A phenylalanine sits amid the greasy helical surface of a DUF2059 domain-containing protein from Flavobacterium, the target of this 65-residue minibinder. All structures and binding changes described here came from a computer model's assessment of predicted interfaces, and none was measured.

Target sequence (possibly one domain of the protein): MKKIFSIVLIVFSVFTYSQNNTNTKKEKIKQLVVLTGSGNLGVSIADNMIEIFKKNAPNIEDQFWNEFKKEIKPDDLVNLVVPIYDKHFTESEIDDLIKFYNTPVGKKMISKLPEIMQESMEVGQRWGEEIGEKALKKLKEKGLLEE

Starting binder: SAIIEIIFALFQYLFRKMLRKLRRELKEAGGDKKKKKKLRKEIKKVKKSMKGIDAYYPVLQAAEV

Modelled complex:
């Protein structure tokens, strides 16, 4: 987690020895990210996290969440990841990924990913609640819980 | 995916900002016991939400291709 967040927070738009195809590579990366539906999936994940907040902290105003949600746009998420993919993949690898997602199993992965992610978030929430309850119980037994 | 990482980073930032605000309001409530009790309850709820989201993260990473 810390290494991953550090990498994301240190965003490099690096143009070292870019060929004339640098804009073409970035266009292909946009095509790839759009093809997978990742921008829309990101919005769906954010909506689920908002619901977790609402469930646990209901006194936070719905107006805040409504305004917050409006600022999470698929195209913005797509554009944010383009330089990240550009840094870590060659154009040929981007082409290979586009080719993969146009195969039958690639298309199935795209179509099923929203359901898989939704089910995974529900599993993670239940697991997180279980771990949290266990940790609180252990702290109580040891007299370390403040409240 | 990088998008999932960005979403988690956004919500972590939001949690920290909300906790900071609630803790400041708790300090500023002075002797108002009813307001302080309400604010402590709110802080506890925000912490619970943060803990739930942190536990989510490894499962989502494992579910990705």

That phenylalanine, the target's Phe53, lay between the binder's two helices. The first helix laid hydrophobic side chains along the target from Val81 to Ile60, while the second ran past the target's Asn59 and Asn56 toward Met117 and Met121. Each round changed binder residues in the baseline, the best design up to that point.

Round 1 changed Leu10 to Ile, Glu42 to Pro, Ile53 to Val and Ala63 to Glu, and was predicted to weaken binding. The variant could not be placed reliably. Proline may have disturbed the second helix, and it could not keep Glu42's side-chain hydrogen bond to the target's Asn59.

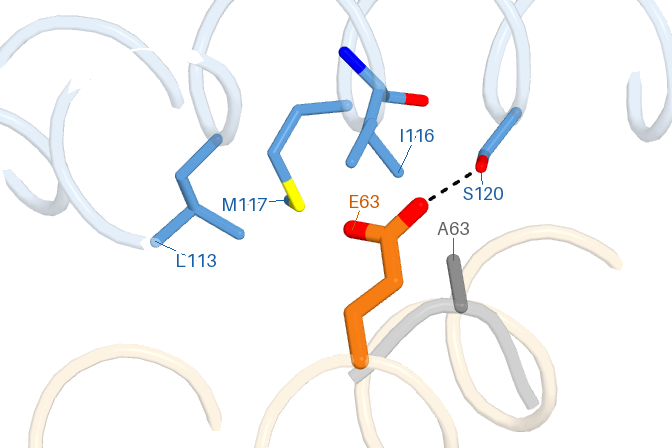
Ala63 to Glu near the target's Ile116 and Ser120, with the old side chain gray, the new one orange and target residues blue. These views use one predicted model apiece and draw its polar contacts as dashes; the discussion ignores those that don't recur across predictions.

In round 2, Ile3 to Val left predicted binding about the same, so the baseline stayed. The shorter side chain kept the target's Ser38 but lost Leu77 and Val81, and the binder's Phe15 slipped off Phe53. Those contacts apparently mattered little.

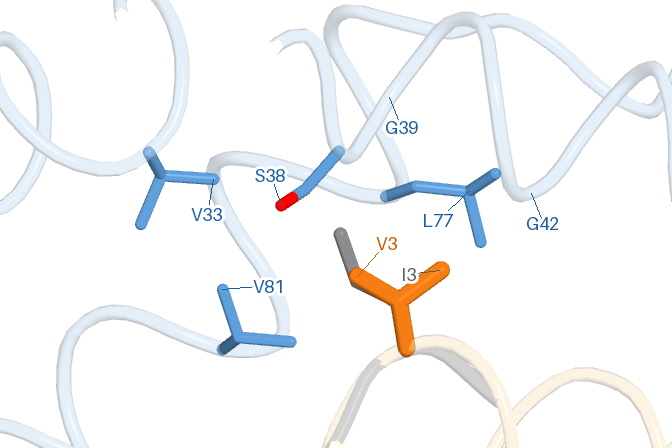
Ile3 to Val beside the target's Ser38, Leu77 and Val81.

Val59 to Gly, in round 3, made no appreciable difference to predicted binding and was not kept. Valine had rested against the target's Ser120 and Gly124. Glycine has no side chain to offer them, but the variant's placement was too uncertain to explain the tie.

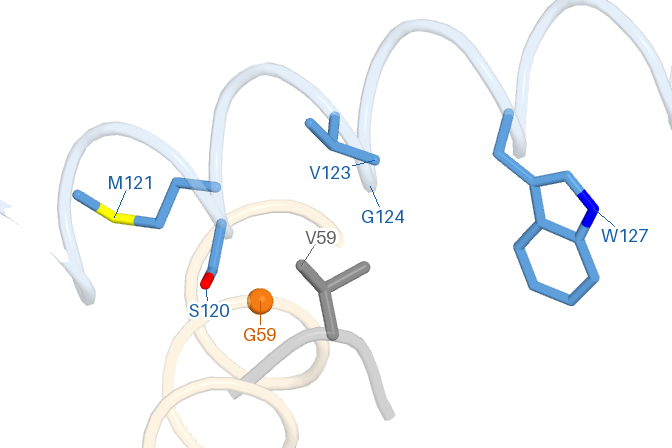
Val59 to Gly near the target's Ser120 and Gly124.

Round 4 combined Ile3 to Leu, Phe8 to Tyr, Leu14 to Met and Ser49 to Asn. The set was predicted to weaken binding and gave no dependable pose. Phe8 had touched the target's Met49, and Ser49 its Phe53, so added polar groups may have suited these nonpolar neighbors poorly.

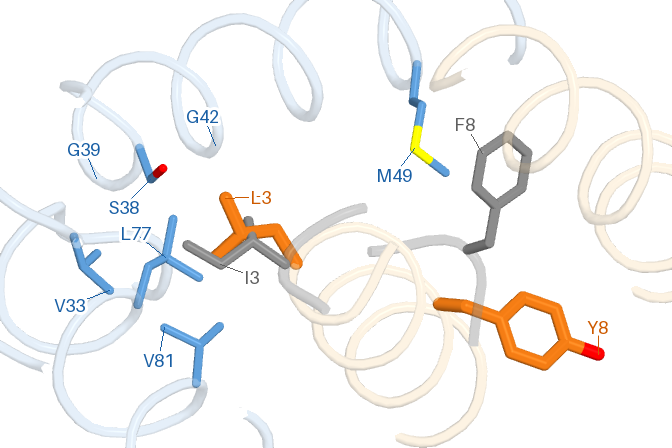
Ile3 to Leu and Phe8 to Tyr, with the target's Ser38, Met49 and Leu77.

With Ala9 to Leu, Phe11 to Tyr, Tyr56 to Arg and Leu60 to Phe, round 5 was predicted to weaken binding. The new contacts were unresolved. Phe11 had nestled among the target's Ala46, Met49, Ile50, Phe53 and Phe68, where a hydroxyl would probably lack a hydrogen-bond partner.

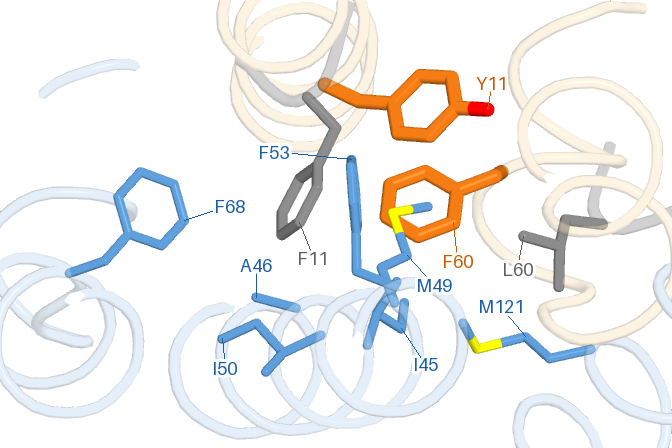
Phe11 to Tyr and Leu60 to Phe, overlaid on the earlier pose near the target's Ile45, Phe53 and Met121.

Round 6 brought Leu14 to Tyr, Lys44 to Asn, Ala55 to Ser and Tyr57 to Trp, which together were predicted to weaken binding. Only Leu14 had been firmly engaged, against the target's Trp65 and Phe68. Tyrosine might have crowded those rings, though no trustworthy pose emerged to show it.

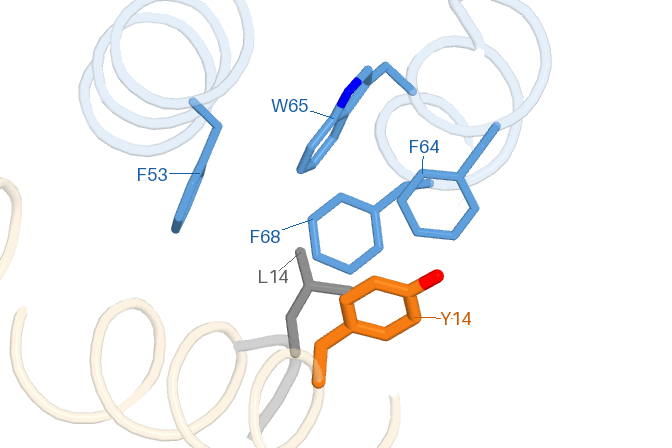
Leu14 to Tyr beside the target's Trp65 and Phe68.

Phe11 to Leu, Ser49 to Tyr, Ala55 to Trp and Leu60 to Ile made up round 7, and the model predicted weaker binding. Placement was again uncertain. Leucine may have underfilled Phe11's pocket, while tyrosine demanded much more room than serine beside the target's Phe53.

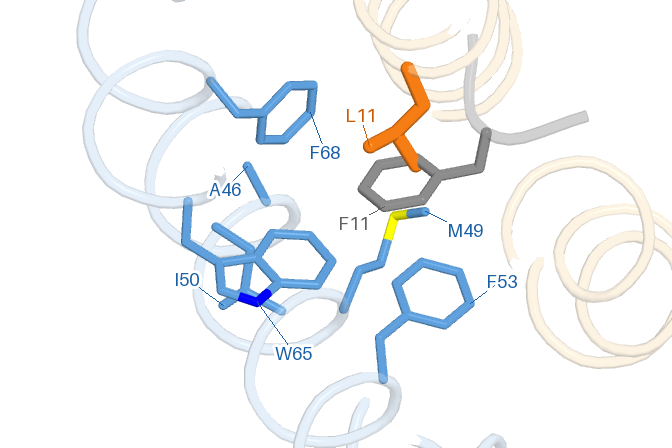
Phe11 to Leu among the target's Met49, Phe53 and Phe68.

Round 8 changed Lys51 to Arg, Gly52 to Glu, Ala55 to Thr and Leu60 to Ile. This was predicted to strengthen binding greatly, and all four entered the baseline. Where glycine had made no lasting contact, Glu52 lay against the target's Ile52, formed a salt bridge with Lys55 and hydrogen-bonded to Asn56. Arg51 and Thr55 stayed clear of the target, Ile60 only grazed its Ile45 and Met117, and Phe15 lost contact with its Phe53. Glutamate, which also favors helices more than glycine does, was the likeliest contributor, but was not tested alone.

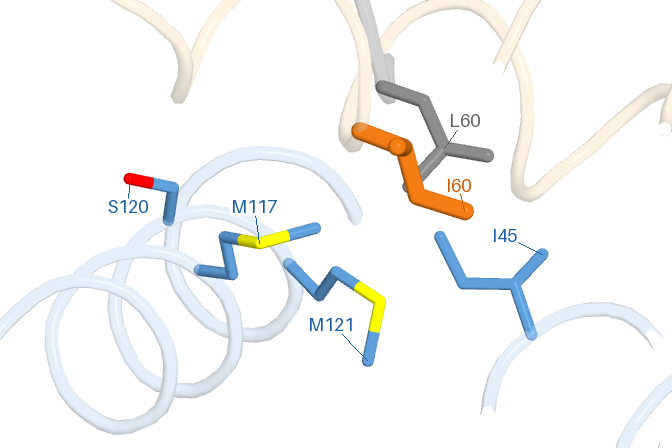
Leu60 to Ile near the target's Ile45 and Met117.

In round 9, Ile7 to Ser, Leu14 to Ile, Met18 to Val and Val59 to Ile were predicted to weaken binding sharply, leaving no credible pose. Ile7 had covered the target's Gly42, Ala46, Met49 and Leu77, a nonpolar patch that small, polar serine would probably fill badly.

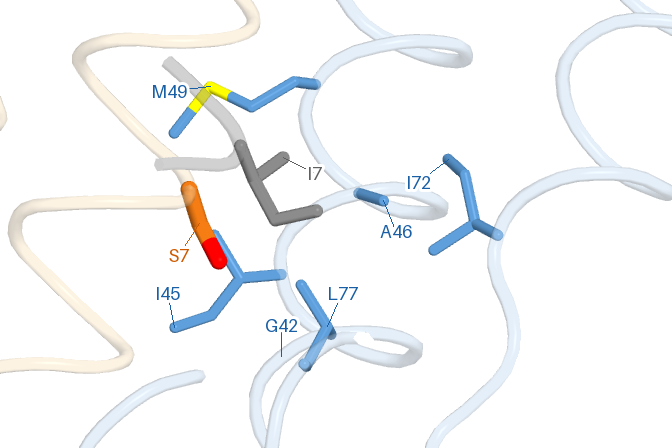
Ile7 to Ser among the target's Gly42, Ala46, Met49 and Leu77.

Round 10 tried Leu10 to Val, Lys48 to Ser, Ser49 to Val and Ala63 to Phe, for a large predicted weakening. No reliable complex was obtained. Valine may have fallen short of the target's Phe68 and Ile72, which Leu10 had reached, and phenylalanine may have crowded its Met117.

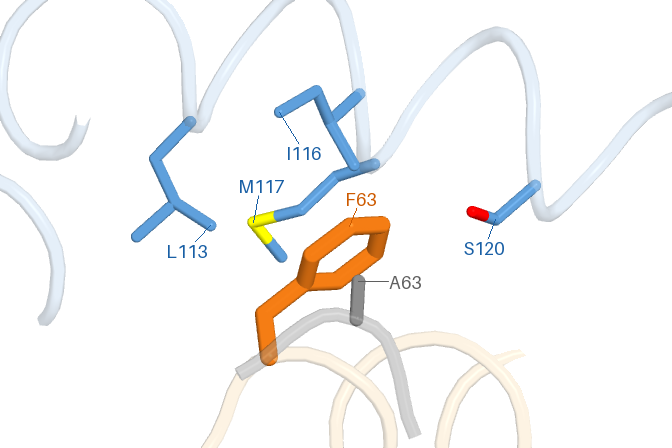
Ala63 to Phe, superimposed on the earlier pose beside the target's Ile116 and Met117.

Ile4 to His, alone in round 11, was predicted to weaken binding. Histidine kept the contact with the target's Ile45 and even added Met117. A polar ring plausibly suited these greasy partners less well, so touching more residues need not mean a better fit.

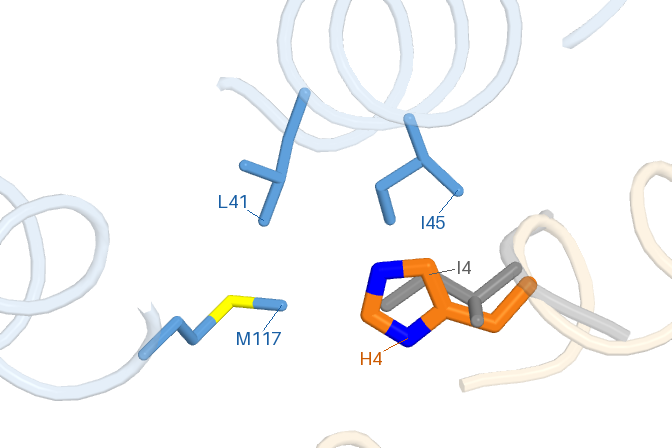
Ile4 to His beside the target's Ile45 and Met117.

Round 12 made Ile7 to Val, Ser49 to Thr, Glu52 to Asp and Ala63 to Gly, and predicted binding weakened markedly. The pose was indeterminate. Aspartate kept the charge but perhaps lacked the reach for the target's Lys55 and Asn56, while valine and glycine offered less nonpolar surface.

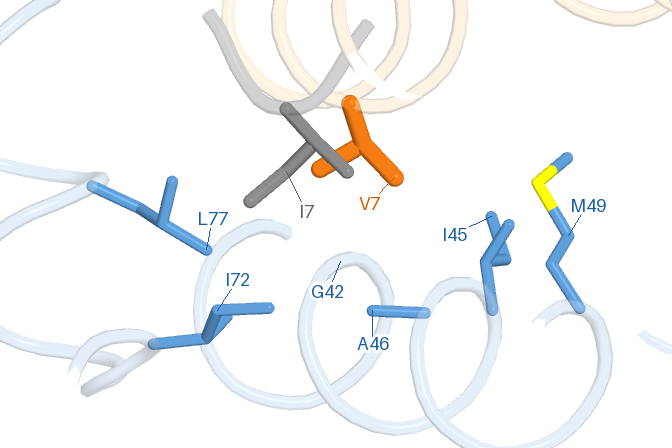
Ile7 to Val near the target's Ala46, Met49 and Leu77.

Leu10 to Phe, Ser49 to Leu, Tyr56 to Trp and Ala63 to Trp followed in round 13 and were predicted to weaken binding severely. Each enlarged a residue already touching the target, including Tyr56 against Ile52 and Met121. Overcrowding was plausible, but the model found no convincing arrangement.

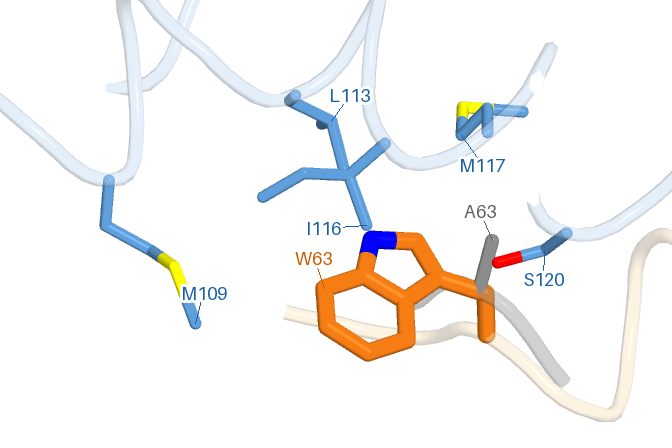
Ala63 to Trp near the target's Leu113, Ile116 and Met117.

In round 14, Lys45 to Asn was predicted to strengthen binding and joined the baseline. Like lysine, asparagine touched the target's Asn56 and Ala57, and elsewhere Leu14 gained contact with the target's Phe64. A shorter, neutral side chain may have let the binder settle better, although the local contacts did not explain the gain.

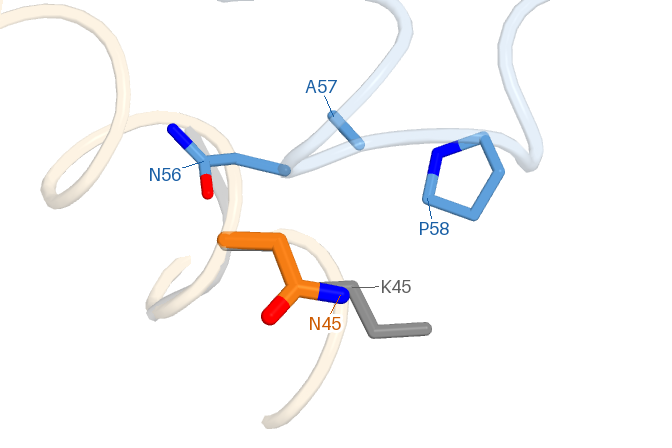
Lys45 to Asn beside the target's Asn56 and Ala57.

Round 15 introduced Phe11 to Trp, Glu42 to Pro, Tyr56 to Phe and Ala63 to Arg. Much weaker binding was predicted, with the binder's position in doubt. Tryptophan may have overfilled Phe11's pocket, and phenylalanine lacked the hydroxyl through which Tyr56 then bonded to the target's Gln125.

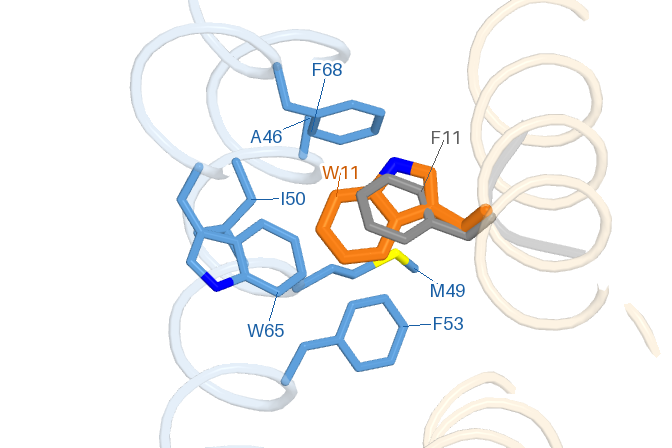
Phe11 to Trp among the target's Met49, Phe53 and Phe68.

Tyr13 to Trp, Met18 to Phe, Lys48 to Ala and Ser49 to Ala, in round 16, were predicted to strengthen binding and became the baseline. Phe18 kept methionine's partners, the target's Phe53, Ile60, Phe64 and Trp65, and its ring may have suited this largely aromatic cluster. Ala49 retained the target's Phe53 and added Asn56, which Ala48 now only brushed. Position 13 still made no sustained contact. No single change could be credited.

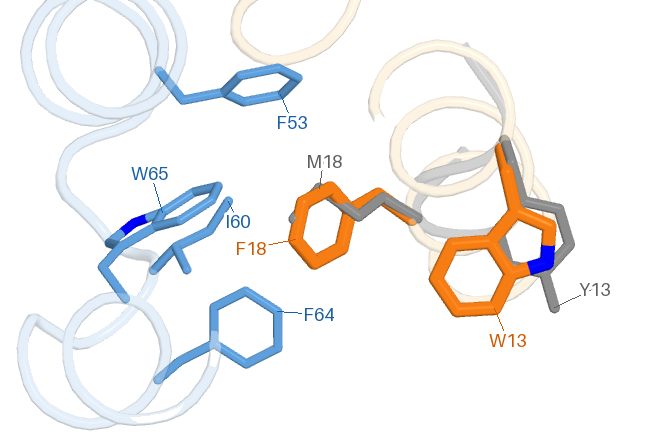
Met18 to Phe and Tyr13 to Trp, with the target's Phe53, Ile60, Phe64 and Trp65.

Round 17 changed Ile6 to Ser, Phe11 to Met, Glu42 to Asp and Glu52 to Lys, and was predicted to weaken binding substantially. The binder adopted a different pose. Ser6 lost the target's Leu80, Met11 lost Ile50, and Asp42 left Asn59 to sit near the like-charged Glu67. Lys52 bonded to the backbone of the target's Asn56, but the salt bridge with Lys55 was gone.

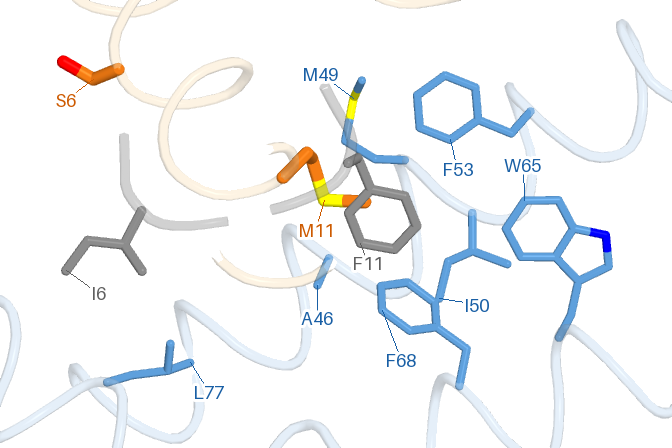
Phe11 to Met and Ile6 to Ser, with the target's Ile50, Phe53 and Leu77.

For round 18, Phe8 to Leu, Leu10 to Val, Phe18 to Arg and Glu52 to Gln were predicted to weaken binding greatly. No secure pose resulted. Arginine presumably fitted poorly in the hydrophobic cluster around Phe18, and neutral glutamine could not form a salt bridge with the target's Lys55.

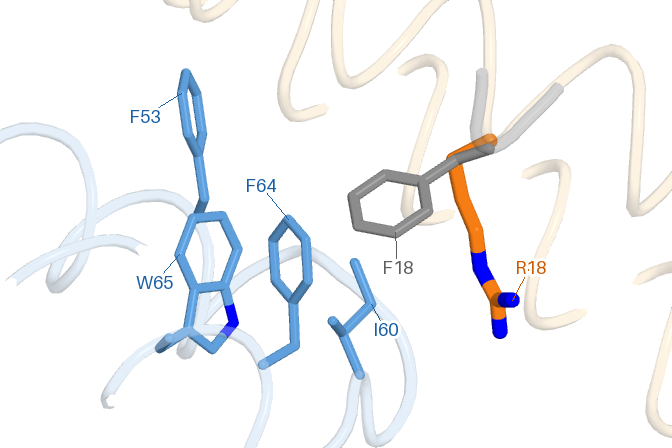
Phe18 to Arg beside the target's Phe53, Ile60, Phe64 and Trp65.

The best design was that of round 16, which also carried the changes from rounds 8 and 14. Its interface was modelled with confidence, and it was predicted to bind far more strongly than the starting binder.

Final binder: SAIIEIIFALFQWLFRKFLRKLRRELKEAGGDKKKKKKLRKEIKNVKAAMREIDTYYPVIQAAEV

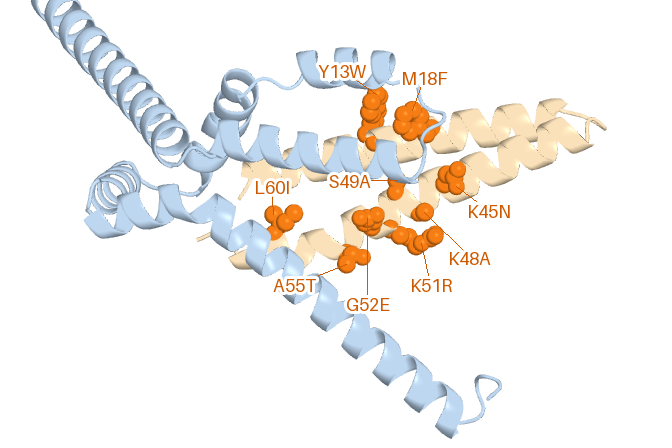
The final complex, with the target pale blue, the binder pale orange and side chains that differ from the start as orange spheres.

Against this target, the predictions favored a continuous hydrophobic face on the binder's first helix: isoleucine at 4 and 7 against the target's Ile45 and Met49, leucine at 10 and 14 against Phe68, and phenylalanine at 11 and 18 flanking Phe53. On the second helix they favored Glu52 reaching the target's Lys55 and Asn56, neutral Asn45 and Glu42 beside its Asn56 to Asn59 stretch, Ile53 and Tyr56 against its Ile52, and small residues at 49 and 63. Binder positions 3 and 59 appeared more tolerant, the latter with some doubt.

The predictions disfavored polar groups in the hydrophobic face, replacements for Phe11 or Glu52, bulk at 49 and 63, and proline at 42. Most of these preferences were inferred from grouped changes, and only those for isoleucine over histidine at 4 and asparagine over lysine at 45 were isolated.